# Tuning a minibinder against a BadM/Rrf2 family regulator

The target was a BadM/Rrf2 family transcriptional regulator from Candidatus Coatesbacteria, possibly just one domain of it, and the binder was a 71-residue, three-helix miniprotein.

Target: MHVSTRSEYGCRAMLELARNHGRGRLSADEISNRQEIPERYLEQILLSLRRAGFIHSRRGPGGGYTLVRQPEEVNVADVIRTLDGHLAPVACASETAYQACTREDTCGLRWLWQTVRQDLASRLESTTFADLLKRETG

Starting binder: DDEDEEDEDGFTDEEADLMMRAMDRLVIRRSQGNGPRARRAARQHAELFRMLNNGAPRADVMRFVRRVLAQ

A model of the two together, with the target as the first chain:
């Protein structure tokens, strides 16, 4: 499975915002430095996340970004789908961007790949950013 | 508060998409072994990372990005 750079950095940004939740706003520069994401790339990710309603932004001195919802209300799968449009590493395994491989519809391997895809999606859908924070402290 | 939320990033949506595709392609290429092609991709990734982190002019970034995608 390959998670795009876009999704990896997006999840890092969301995690940093979840860690800071309730403690004010973080600037793109602060997130960039803490998570080692190039600032101009991060700004594009933050724009996408804001457009999708995951984060709120405020301009000017004292501005920055915050989560719209509580960390326990945002799952990892939704963030990845927003940034990549799908969850799967291989097109023939994706539920949201499915592309038929040439001969998979009738073979037992299709069952296997669909099962693996479903298990992956379920795990990502059941994992919130609050869950990720718990693993850092526990 | 909502009226202050428009961000101007200097990249068009198309340019941002190309930049993100280039970064991802370089990450993939640098992970495909340790040969000259992977090492070139690692150097290109480091350069693009620096350009994006250090405020290189948008035109220079996009020239680099398009070169990467043309390979």
């Amino acid at each position: 499975m390959h998670v795009s750079t876009r999704s990896e950095y997006g999840c890092r940004a969301m995690l940093e915002l979840a860690r800071n939740h309730g403690r004010g706003r973080l600037s793109a520069d602060e997130i960039s430095n803490r998570q080692e994401i190039p600032e101009r790339y991060l700004e594009q990710i933050l724009l996408s996340l804001r457009r999708a309603g995951f984060i709120h932004s405020r301009r000017g001195p004292g501005g920055g970004y915050t989560l719209v919802r509580q960390p326990e209300e945002v799952n990892v799968a939704d963030v990845i789908r927003t940034l990549d449009g799908h969850l799967a590493p291989v097109a023939c395994a994706s539920e949201t961007a499915y592309q038929a491989c040439t001969r998979e519809d009738t073979c037992g391997l299709r069952w296997l790949w669909q099962t693996v895809r479903q298990d992956l999606a379920s795990r990502l859908e059941s994992t919130t950013f609050a869950d990720l924070l718990k693993r850092e402290t526990g | 508060d909502d009226e202050d939320e428009e961000d101007e990033d200097g990249f068009t949506d198309e340019e941002a998409d190309l930049m993100m595709r280039a970064m991802d392609r370089l990450v993939i290429r640098r992970s495909q072994g340790n040969g000259p092609r992977a090492r070139r991709a690692a150097r290109q990734h480091a350069e693009l990372f620096r350009m994006l982190n250090n405020g290189a002019p948008r035109a220079d970034v996009m020239r680099f990005v398009r070169r990467v995608l043309a390979q």

The site on the target comprised the N-terminal stretch from His2 to Arg6, a loop containing Pro38, and the helix after it, which carries Arg40, Tyr41 and Gln44. The binder met it with its first two helices and neighboring loops. Every structure and binding outcome here was predicted by computer, not measured.

Each candidate was built from the best design so far, the incumbent, and compared with it. Changes always refer to the binder.

## Candidate 1: M20R/L52Y

Met20, in the binder's first helix, lay against the target's Arg6, Tyr41 and Gln44. Leu52, in the second, touched target Arg40 and Tyr41, with a backbone hydrogen bond to Arg40. Owing to M20R/L52Y, the predicted complex weakened sharply.

No reliable binding arrangement emerged. A positive charge beside Arg6 and a bulkier residue at 52 are both plausible culprits.

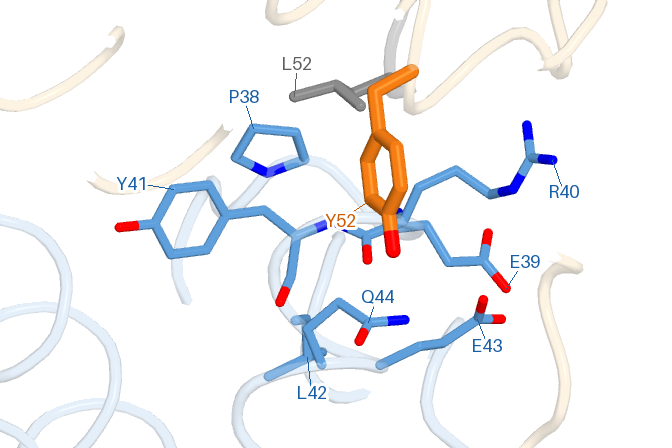
L52Y overlaid on the earlier pose near target Pro38, Arg40 and Tyr41, with the old side chain gray, the new one orange and target residues blue. These views use one predicted model apiece and draw its polar contacts as dashes; some don't hold up in repeat predictions, and the text doesn't count them.

## Candidate 2: M20F/F49Y

Met20 was replaced along with Phe49, a second-helix residue resting on the target's Pro38. M20F/F49Y gave a likely better binder than the incumbent, by prediction, and took its place.

Phe20 kept the methionine's partners and also reached target Ile45, while Tyr49 held Pro38 and hydrogen-bonded to the backbone of Glu36. Fuller packing and the added hydroxyl could each have helped, apparently outweighing a lost salt bridge from binder Asp17 to target Arg6.

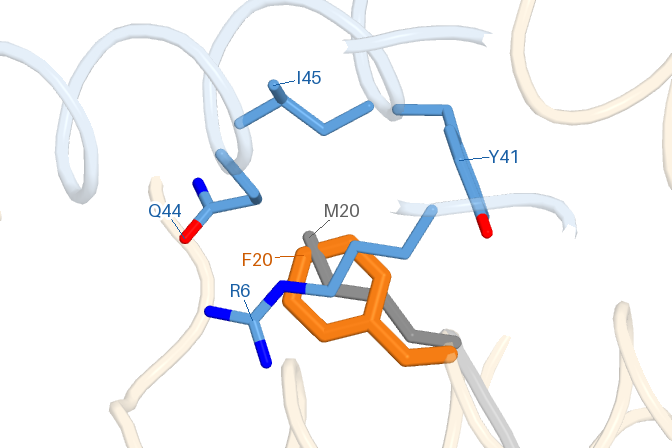
M20F among target Arg6, Tyr41, Gln44 and Ile45.

## Candidate 3: M23R/D24N

In the first helix, Met23 contacted the target's Thr5 and Tyr41, while Asp24 touched Ser4 and hydrogen-bonded to the Thr5 backbone. Relative to the incumbent, M23R/D24N greatly weakened the modelled association.

The binder could not be placed with confidence. Both changes made it more positive near target Arg6, and one sacrificed a hydrophobic contact, so either could have hurt.

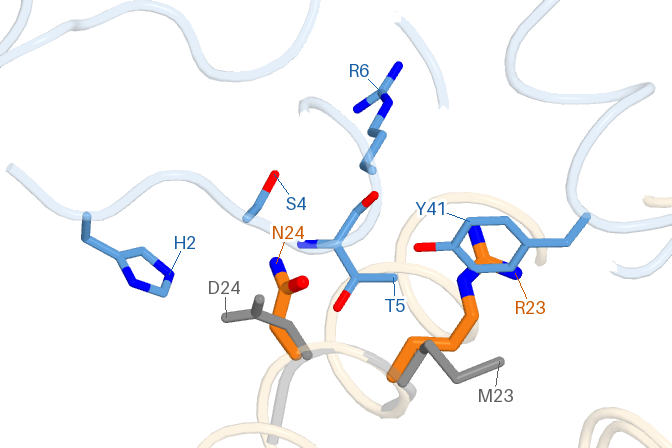
M23R/D24N overlaid on the earlier pose beside target Ser4, Thr5, Arg6 and Tyr41.

## Candidate 4: F20N/I28L

Phe20 spanned the target's Arg6, Tyr41, Gln44 and Ile45, and Ile28, farther along the first helix, touched His2. With F20N/I28L, the computed complex became far weaker.

Asn20 kept Arg6 and hydrogen-bonded to Tyr41 but lost Gln44 and Ile45. Leu28 left His2, and binder Met19 lost Gln44. A small polar group was probably a poor substitute for the ring, though I28L may have contributed.

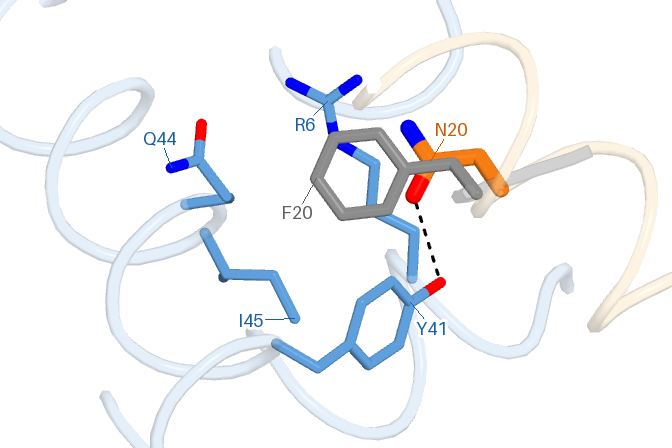
F20N facing target Arg6, Tyr41, Gln44 and Ile45.

## Candidate 5: D24Q/I28L

Asp24 sat against the target's Ser4 and Thr5, with Ile28 nearby on His2. D24Q/I28L was predicted to make a much poorer binder than the incumbent.

Gln24 kept the old contacts and added hydrogen bonds to His2 and Thr5, while Leu28 only grazed His2. Those contacts hardly explain so large a drop, though losing the negative charge might have mattered.

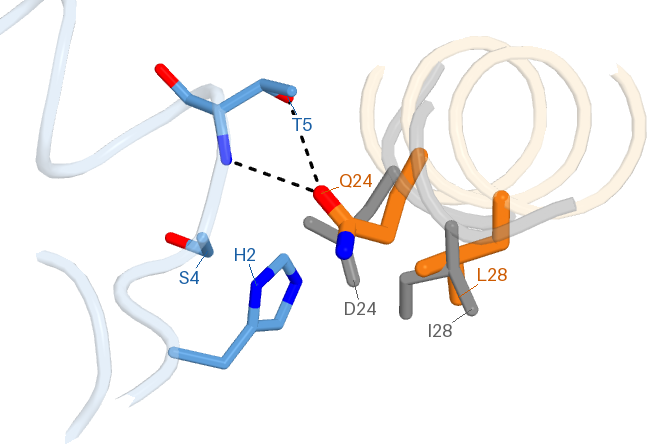
D24Q/I28L beside target His2, Ser4 and Thr5.

## Candidate 6: G10A

Gly10, in the loop before the first helix, had no lasting contact with the target. Compared with the incumbent, G10A strengthened the predicted association, and it was carried forward.

Ala10 merely brushed target Arg40, but the neighboring binder Asp9 gained a salt bridge and a backbone hydrogen bond to that arginine. Alanine is less flexible than glycine and may have steadied the loop.

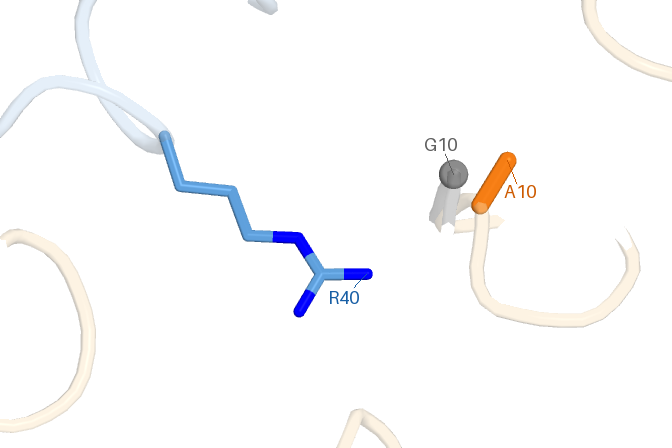
G10A near target Arg40.

## Candidate 7: E47R/F64L

Neither Glu47, in the second helix, nor Phe64, in the third, engaged the target. After E47R/F64L, the modelled complex held about as before, and the incumbent stayed.

The new residues were also clear of the target, consistent with a charge reversal and a smaller hydrophobic group making little net difference.

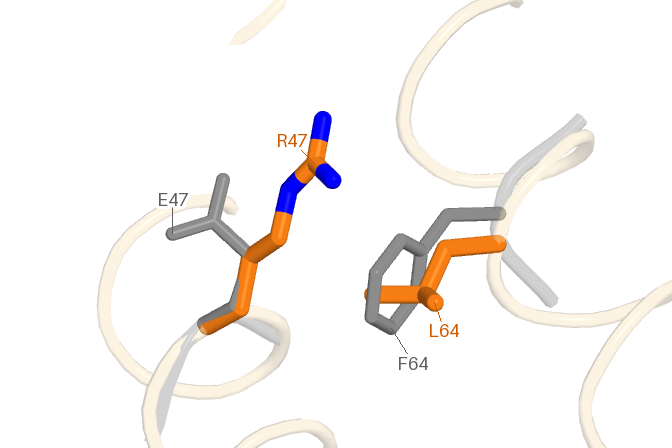
E47R/F64L, with no target residue close enough to draw.

## Candidate 8: E6L/L52Y

Glu6, in the binder's opening loop, skimmed the target's Arg59, and Leu52 lay on Arg40 and Tyr41. E6L/L52Y yielded a likely poorer binder in the prediction.

Leu6 made no stable contact. Tyr52 kept the backbone bond to Arg40 but leaned on Pro38 and Tyr41. Elsewhere, binder Asp9 lost its backbone bond to Arg40, Phe11 lost Gln44, and Met19 lost Tyr41. The larger ring may have displaced the binder, though its effect was not isolated.

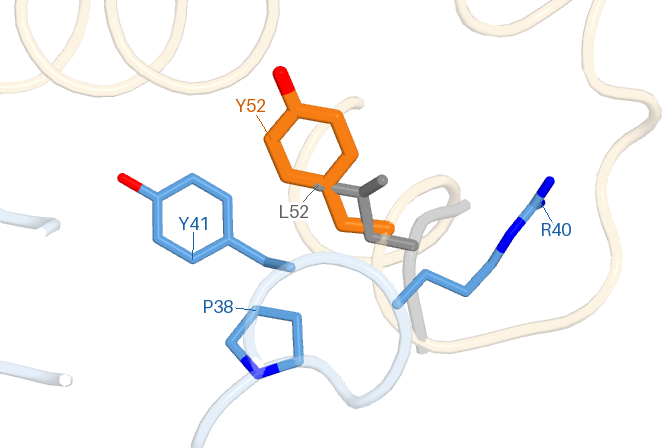
L52Y against target Pro38, Arg40 and Tyr41.

## Candidate 9: F11Y/L52N

Phe11, in the opening loop, rested on the target's Arg40 and Gln44, and Leu52 on Arg40 and Tyr41. Against the incumbent, F11Y/L52N severely weakened the computed association.

Tyr11 added a hydrogen bond from its backbone to Gln44, and Asn52 added one to Tyr41. However, the backbone bonds from binder residues 9 and 52 to Arg40 disappeared, and Met19 and Phe20 both lost Gln44. The extra polarity seemingly came at the cost of fit.

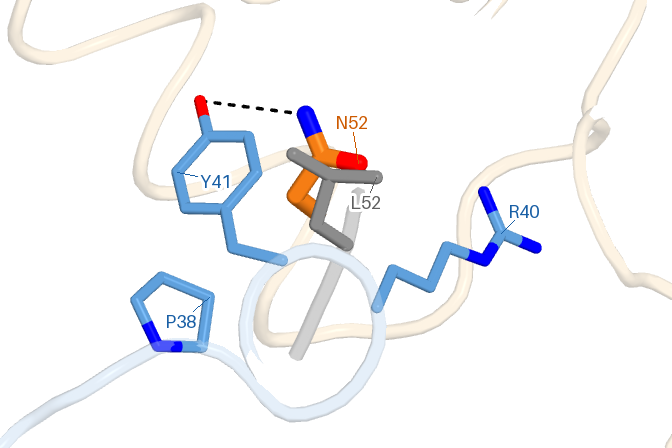
L52N beside target Pro38, Arg40 and Tyr41.

## Candidate 10: L26V/E47R

Leu26, in the first helix, and Glu47, in the second, both lay outside the interface. Owing to L26V/E47R, the predicted complex strengthened, and this became the incumbent.

Neither new residue touched the target, so contacts do not explain the gain. E47R had been part of a neutral pair earlier, which hints at Val26 adjusting the binder's own packing, but neither change was tested alone.

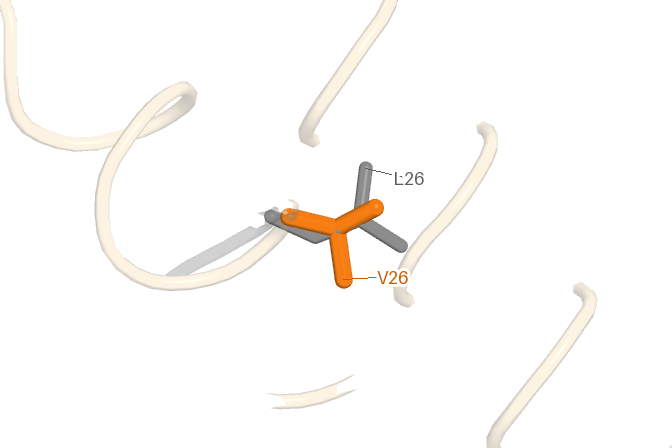
L26V, with no target residue within drawing range.

## Candidate 11: F20L/L52A

Phe20 covered the target's Arg6, Tyr41, Gln44 and Ile45, while Leu52 now touched Pro38 as well as Arg40 and Tyr41. F20L/L52A left a binder expected to be far poorer than the incumbent.

The prediction found no dependable docking arrangement. Shrinking both side chains probably removed too much hydrophobic surface around Tyr41.

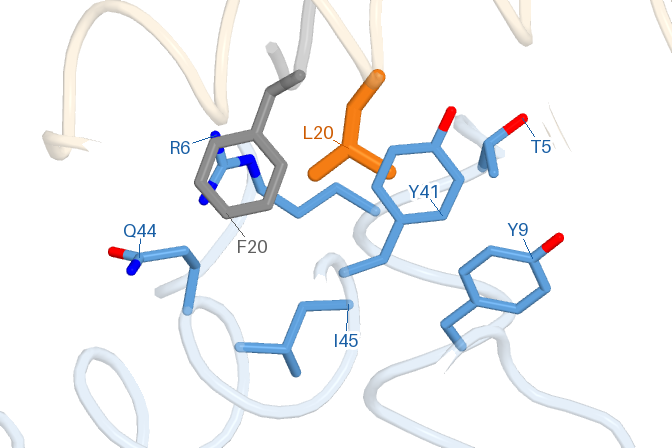
F20L near target Arg6, Tyr41, Gln44 and Ile45.

## Candidate 12: S31G/A59R

Ser31, late in the first helix, and Ala59, in the third, had no regular partners on the target. S31G/A59R left the predicted association essentially unaltered and was not kept.

Neither replacement reached the target. Glycine usually destabilizes helices, but any such cost did not show in this pair.

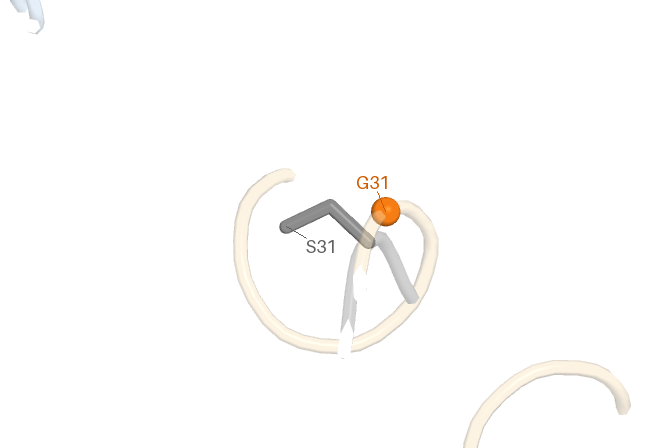
S31G, with no target residue near enough to show.

## Candidate 13: A10G/F64V

Ala10, in the opening loop, and Phe64, in the third helix, made no persistent target contact in this incumbent. With A10G/F64V, the modelled complex weakened.

The replacements made none either, although binder Ile28 settled against target His2. The decline fits the idea that alanine steadied the loop, but the much smaller Val64 could also have loosened the binder's fold.

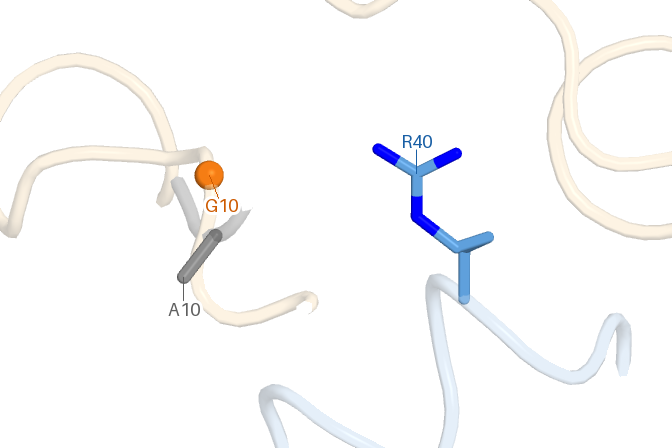
A10G near target Arg40.

## Candidate 14: D1E/D2W

Asp1 and Asp2, at the tip of the binder's acidic tail, had no fixed contact with the target. D1E/D2W was predicted to bind on par with the incumbent, which remained.

Even the large tryptophan found no partner, suggesting that the tip contributed little. Binder Leu52 lost its contact with target Pro38 at no evident cost.

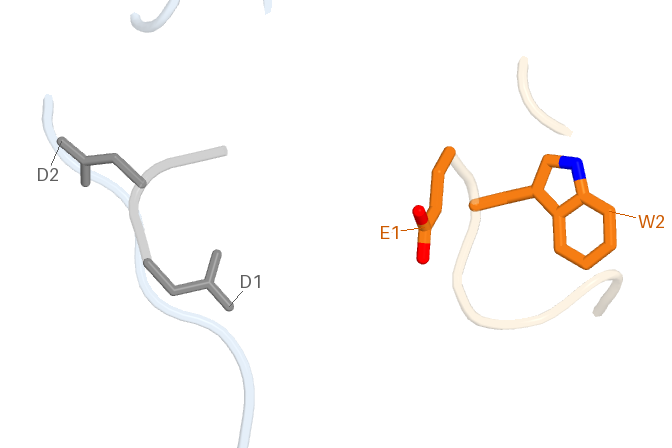
D1E/D2W with the old binder overlaid on the new pose and no target residue close enough to draw.

## Candidate 15: F20L

This time Phe20, lying across the target's Arg6, Tyr41, Gln44 and Ile45, was changed alone. Relative to the incumbent, F20L drastically weakened the predicted association.

No trustworthy placement was found, so this change could by itself account for candidate 11. Hydrophobicity alone was evidently insufficient: branched leucine probably lacks the reach of methionine or phenylalanine.

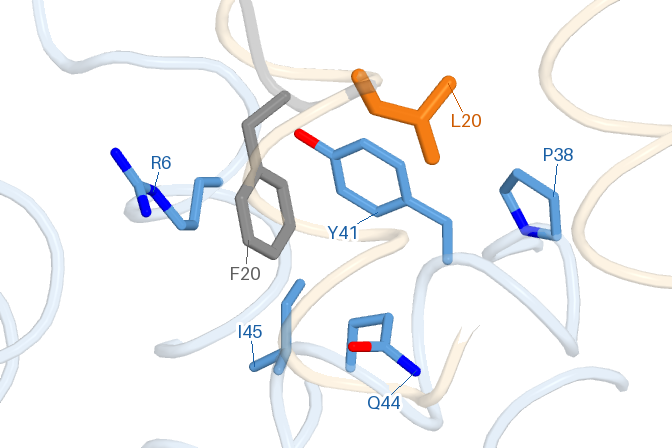
F20L overlaid on the earlier pose by target Arg6, Tyr41, Gln44 and Ile45.

## Candidate 16: I28F

Ile28, in the first helix, was only in glancing contact with the target's His2. After I28F, the computed complex stayed about as strong, and the incumbent was retained.

Phe28 formed no lasting contact, so the His2 interaction looked dispensable. That shifts suspicion toward the other changes in candidates 4 and 5, although leucine here was never isolated.

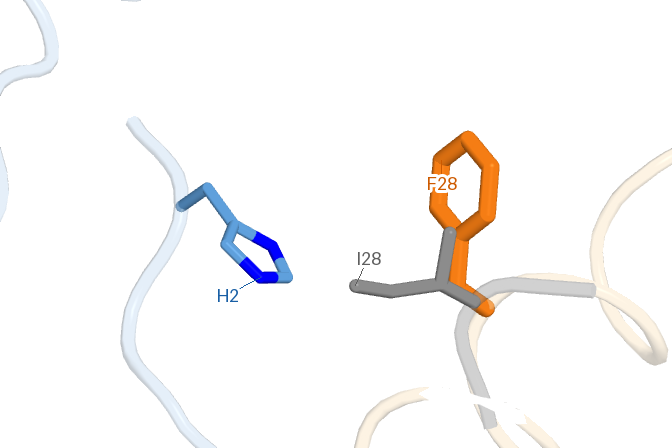
I28F near target His2.

## Candidate 17: M19F

Met19, in the first helix, nestled against the target's Tyr41 and Gln44. M19F produced a much poorer predicted binder than the incumbent.

The model could not settle on a bound position. Although a ring suited neighboring position 20, this spot probably needed a slim, flexible chain.

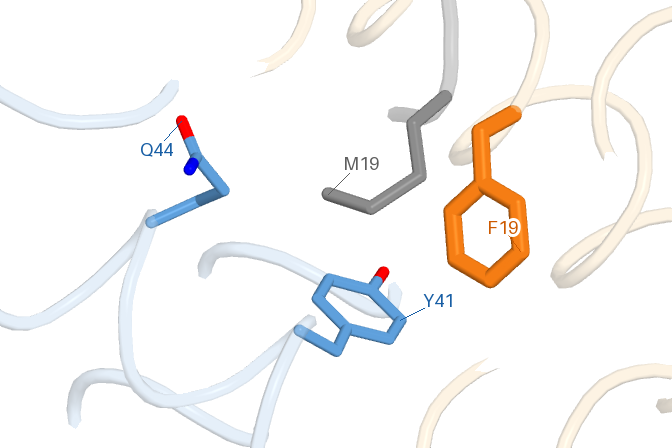
M19F beside target Tyr41 and Gln44.

## Candidate 18: D24N/R58H

Asp24 touched the target's Ser4 and hydrogen-bonded to both the backbone and side chain of Thr5. Arg58, in the third helix, just reached Arg40. Compared with the incumbent, D24N/R58H weakened the modelled association.

Both new residues preserved those contacts, while binder Ile28 gained His2 and Leu52 lost Pro38. Every candidate that neutralized position 24 fared worse, suggesting that its charge suits the region near target Arg6, though each carried a second change.

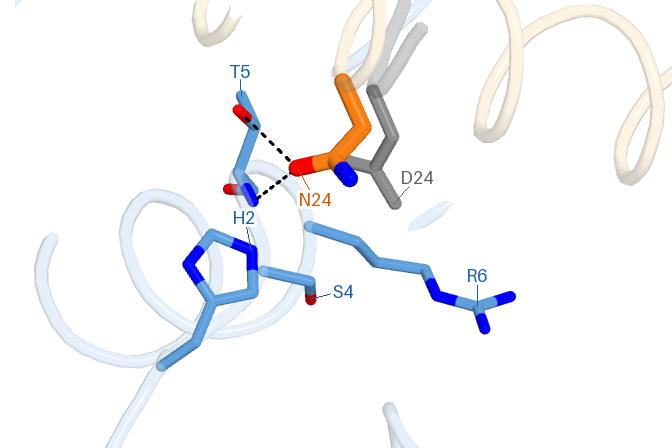
D24N by target His2, Ser4, Thr5 and Arg6.

## Candidate 19: D4A/L52I

Asp4, in the tail, had no consistent target contact, whereas Leu52 fitted against the target's Pro38, Arg40 and Tyr41. Owing to D4A/L52I, the predicted complex weakened dramatically.

No convincing arrangement remained. L52I is the likelier cause, since isoleucine branches next to the backbone and might disturb both the packing and the backbone bond to Arg40.

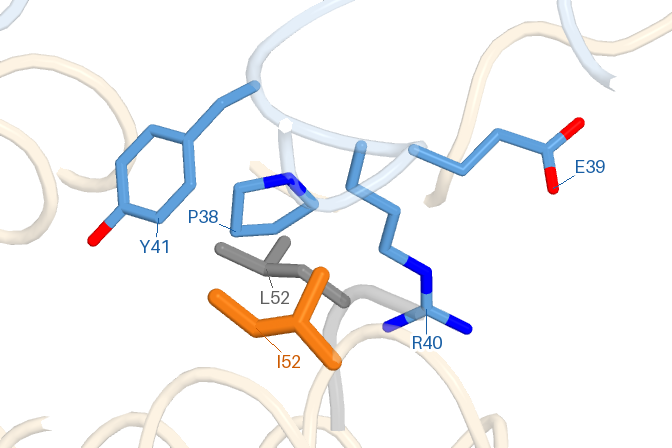
L52I near target Pro38, Glu39, Arg40 and Tyr41.

## What this target wants

The best design was candidate 10, carrying G10A/M20F/L26V/E47R/F49Y. It was predicted to bind far better than the starting design, with a confidently modelled interface.

Final binder: DDEDEEDEDAFTDEEADLMFRAMDRVVIRRSQGNGPRARRAARQHARLYRMLNNGAPRADVMRFVRRVLAQ

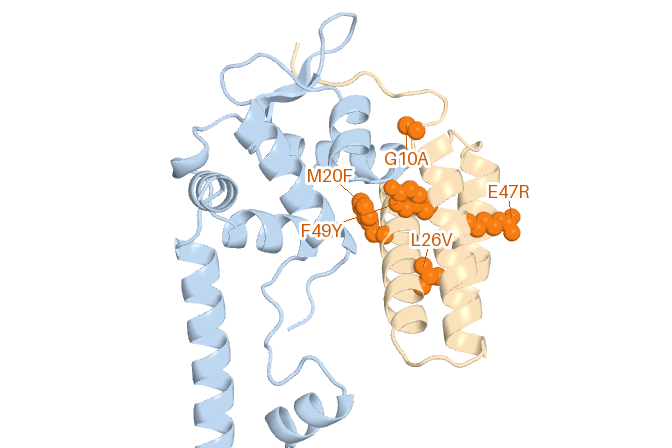
The final complex, with the target pale blue, the binder pale orange and side chains that differ from the start as orange spheres.

The predictions favor closely fitted hydrophobic side chains around the target's Tyr41 and Gln44. On the binder, that means phenylalanine at 20 reaching to target Ile45, methionine at 19 and 23, and leucine at 52, whose backbone bonds to target Arg40. Binder Phe11 and Ala16 complete the cover over Gln44.

At the edges, they favor polar anchors: binder Asp24 at target Thr5, and Tyr49 lying on Pro38 while bonding to the Glu36 backbone. Binder Asp13 paired with target Arg51 and Asn53 bonded to the Glu39 backbone, though neither was varied. Alanine is preferred to glycine at 10, apparently indirectly, as the Asp9 bonds did not persist in the final model. The Val26/Arg47 pair also helped without touching the target.

The clearest changes to avoid are leucine at 20 and phenylalanine at 19. Paired changes also argue against arginine or asparagine at 20, arginine at 23, neutralizing Asp24 and replacing Leu52. In these predictions, extra hydrogen bonds did not rescue a design that had lost its central packing.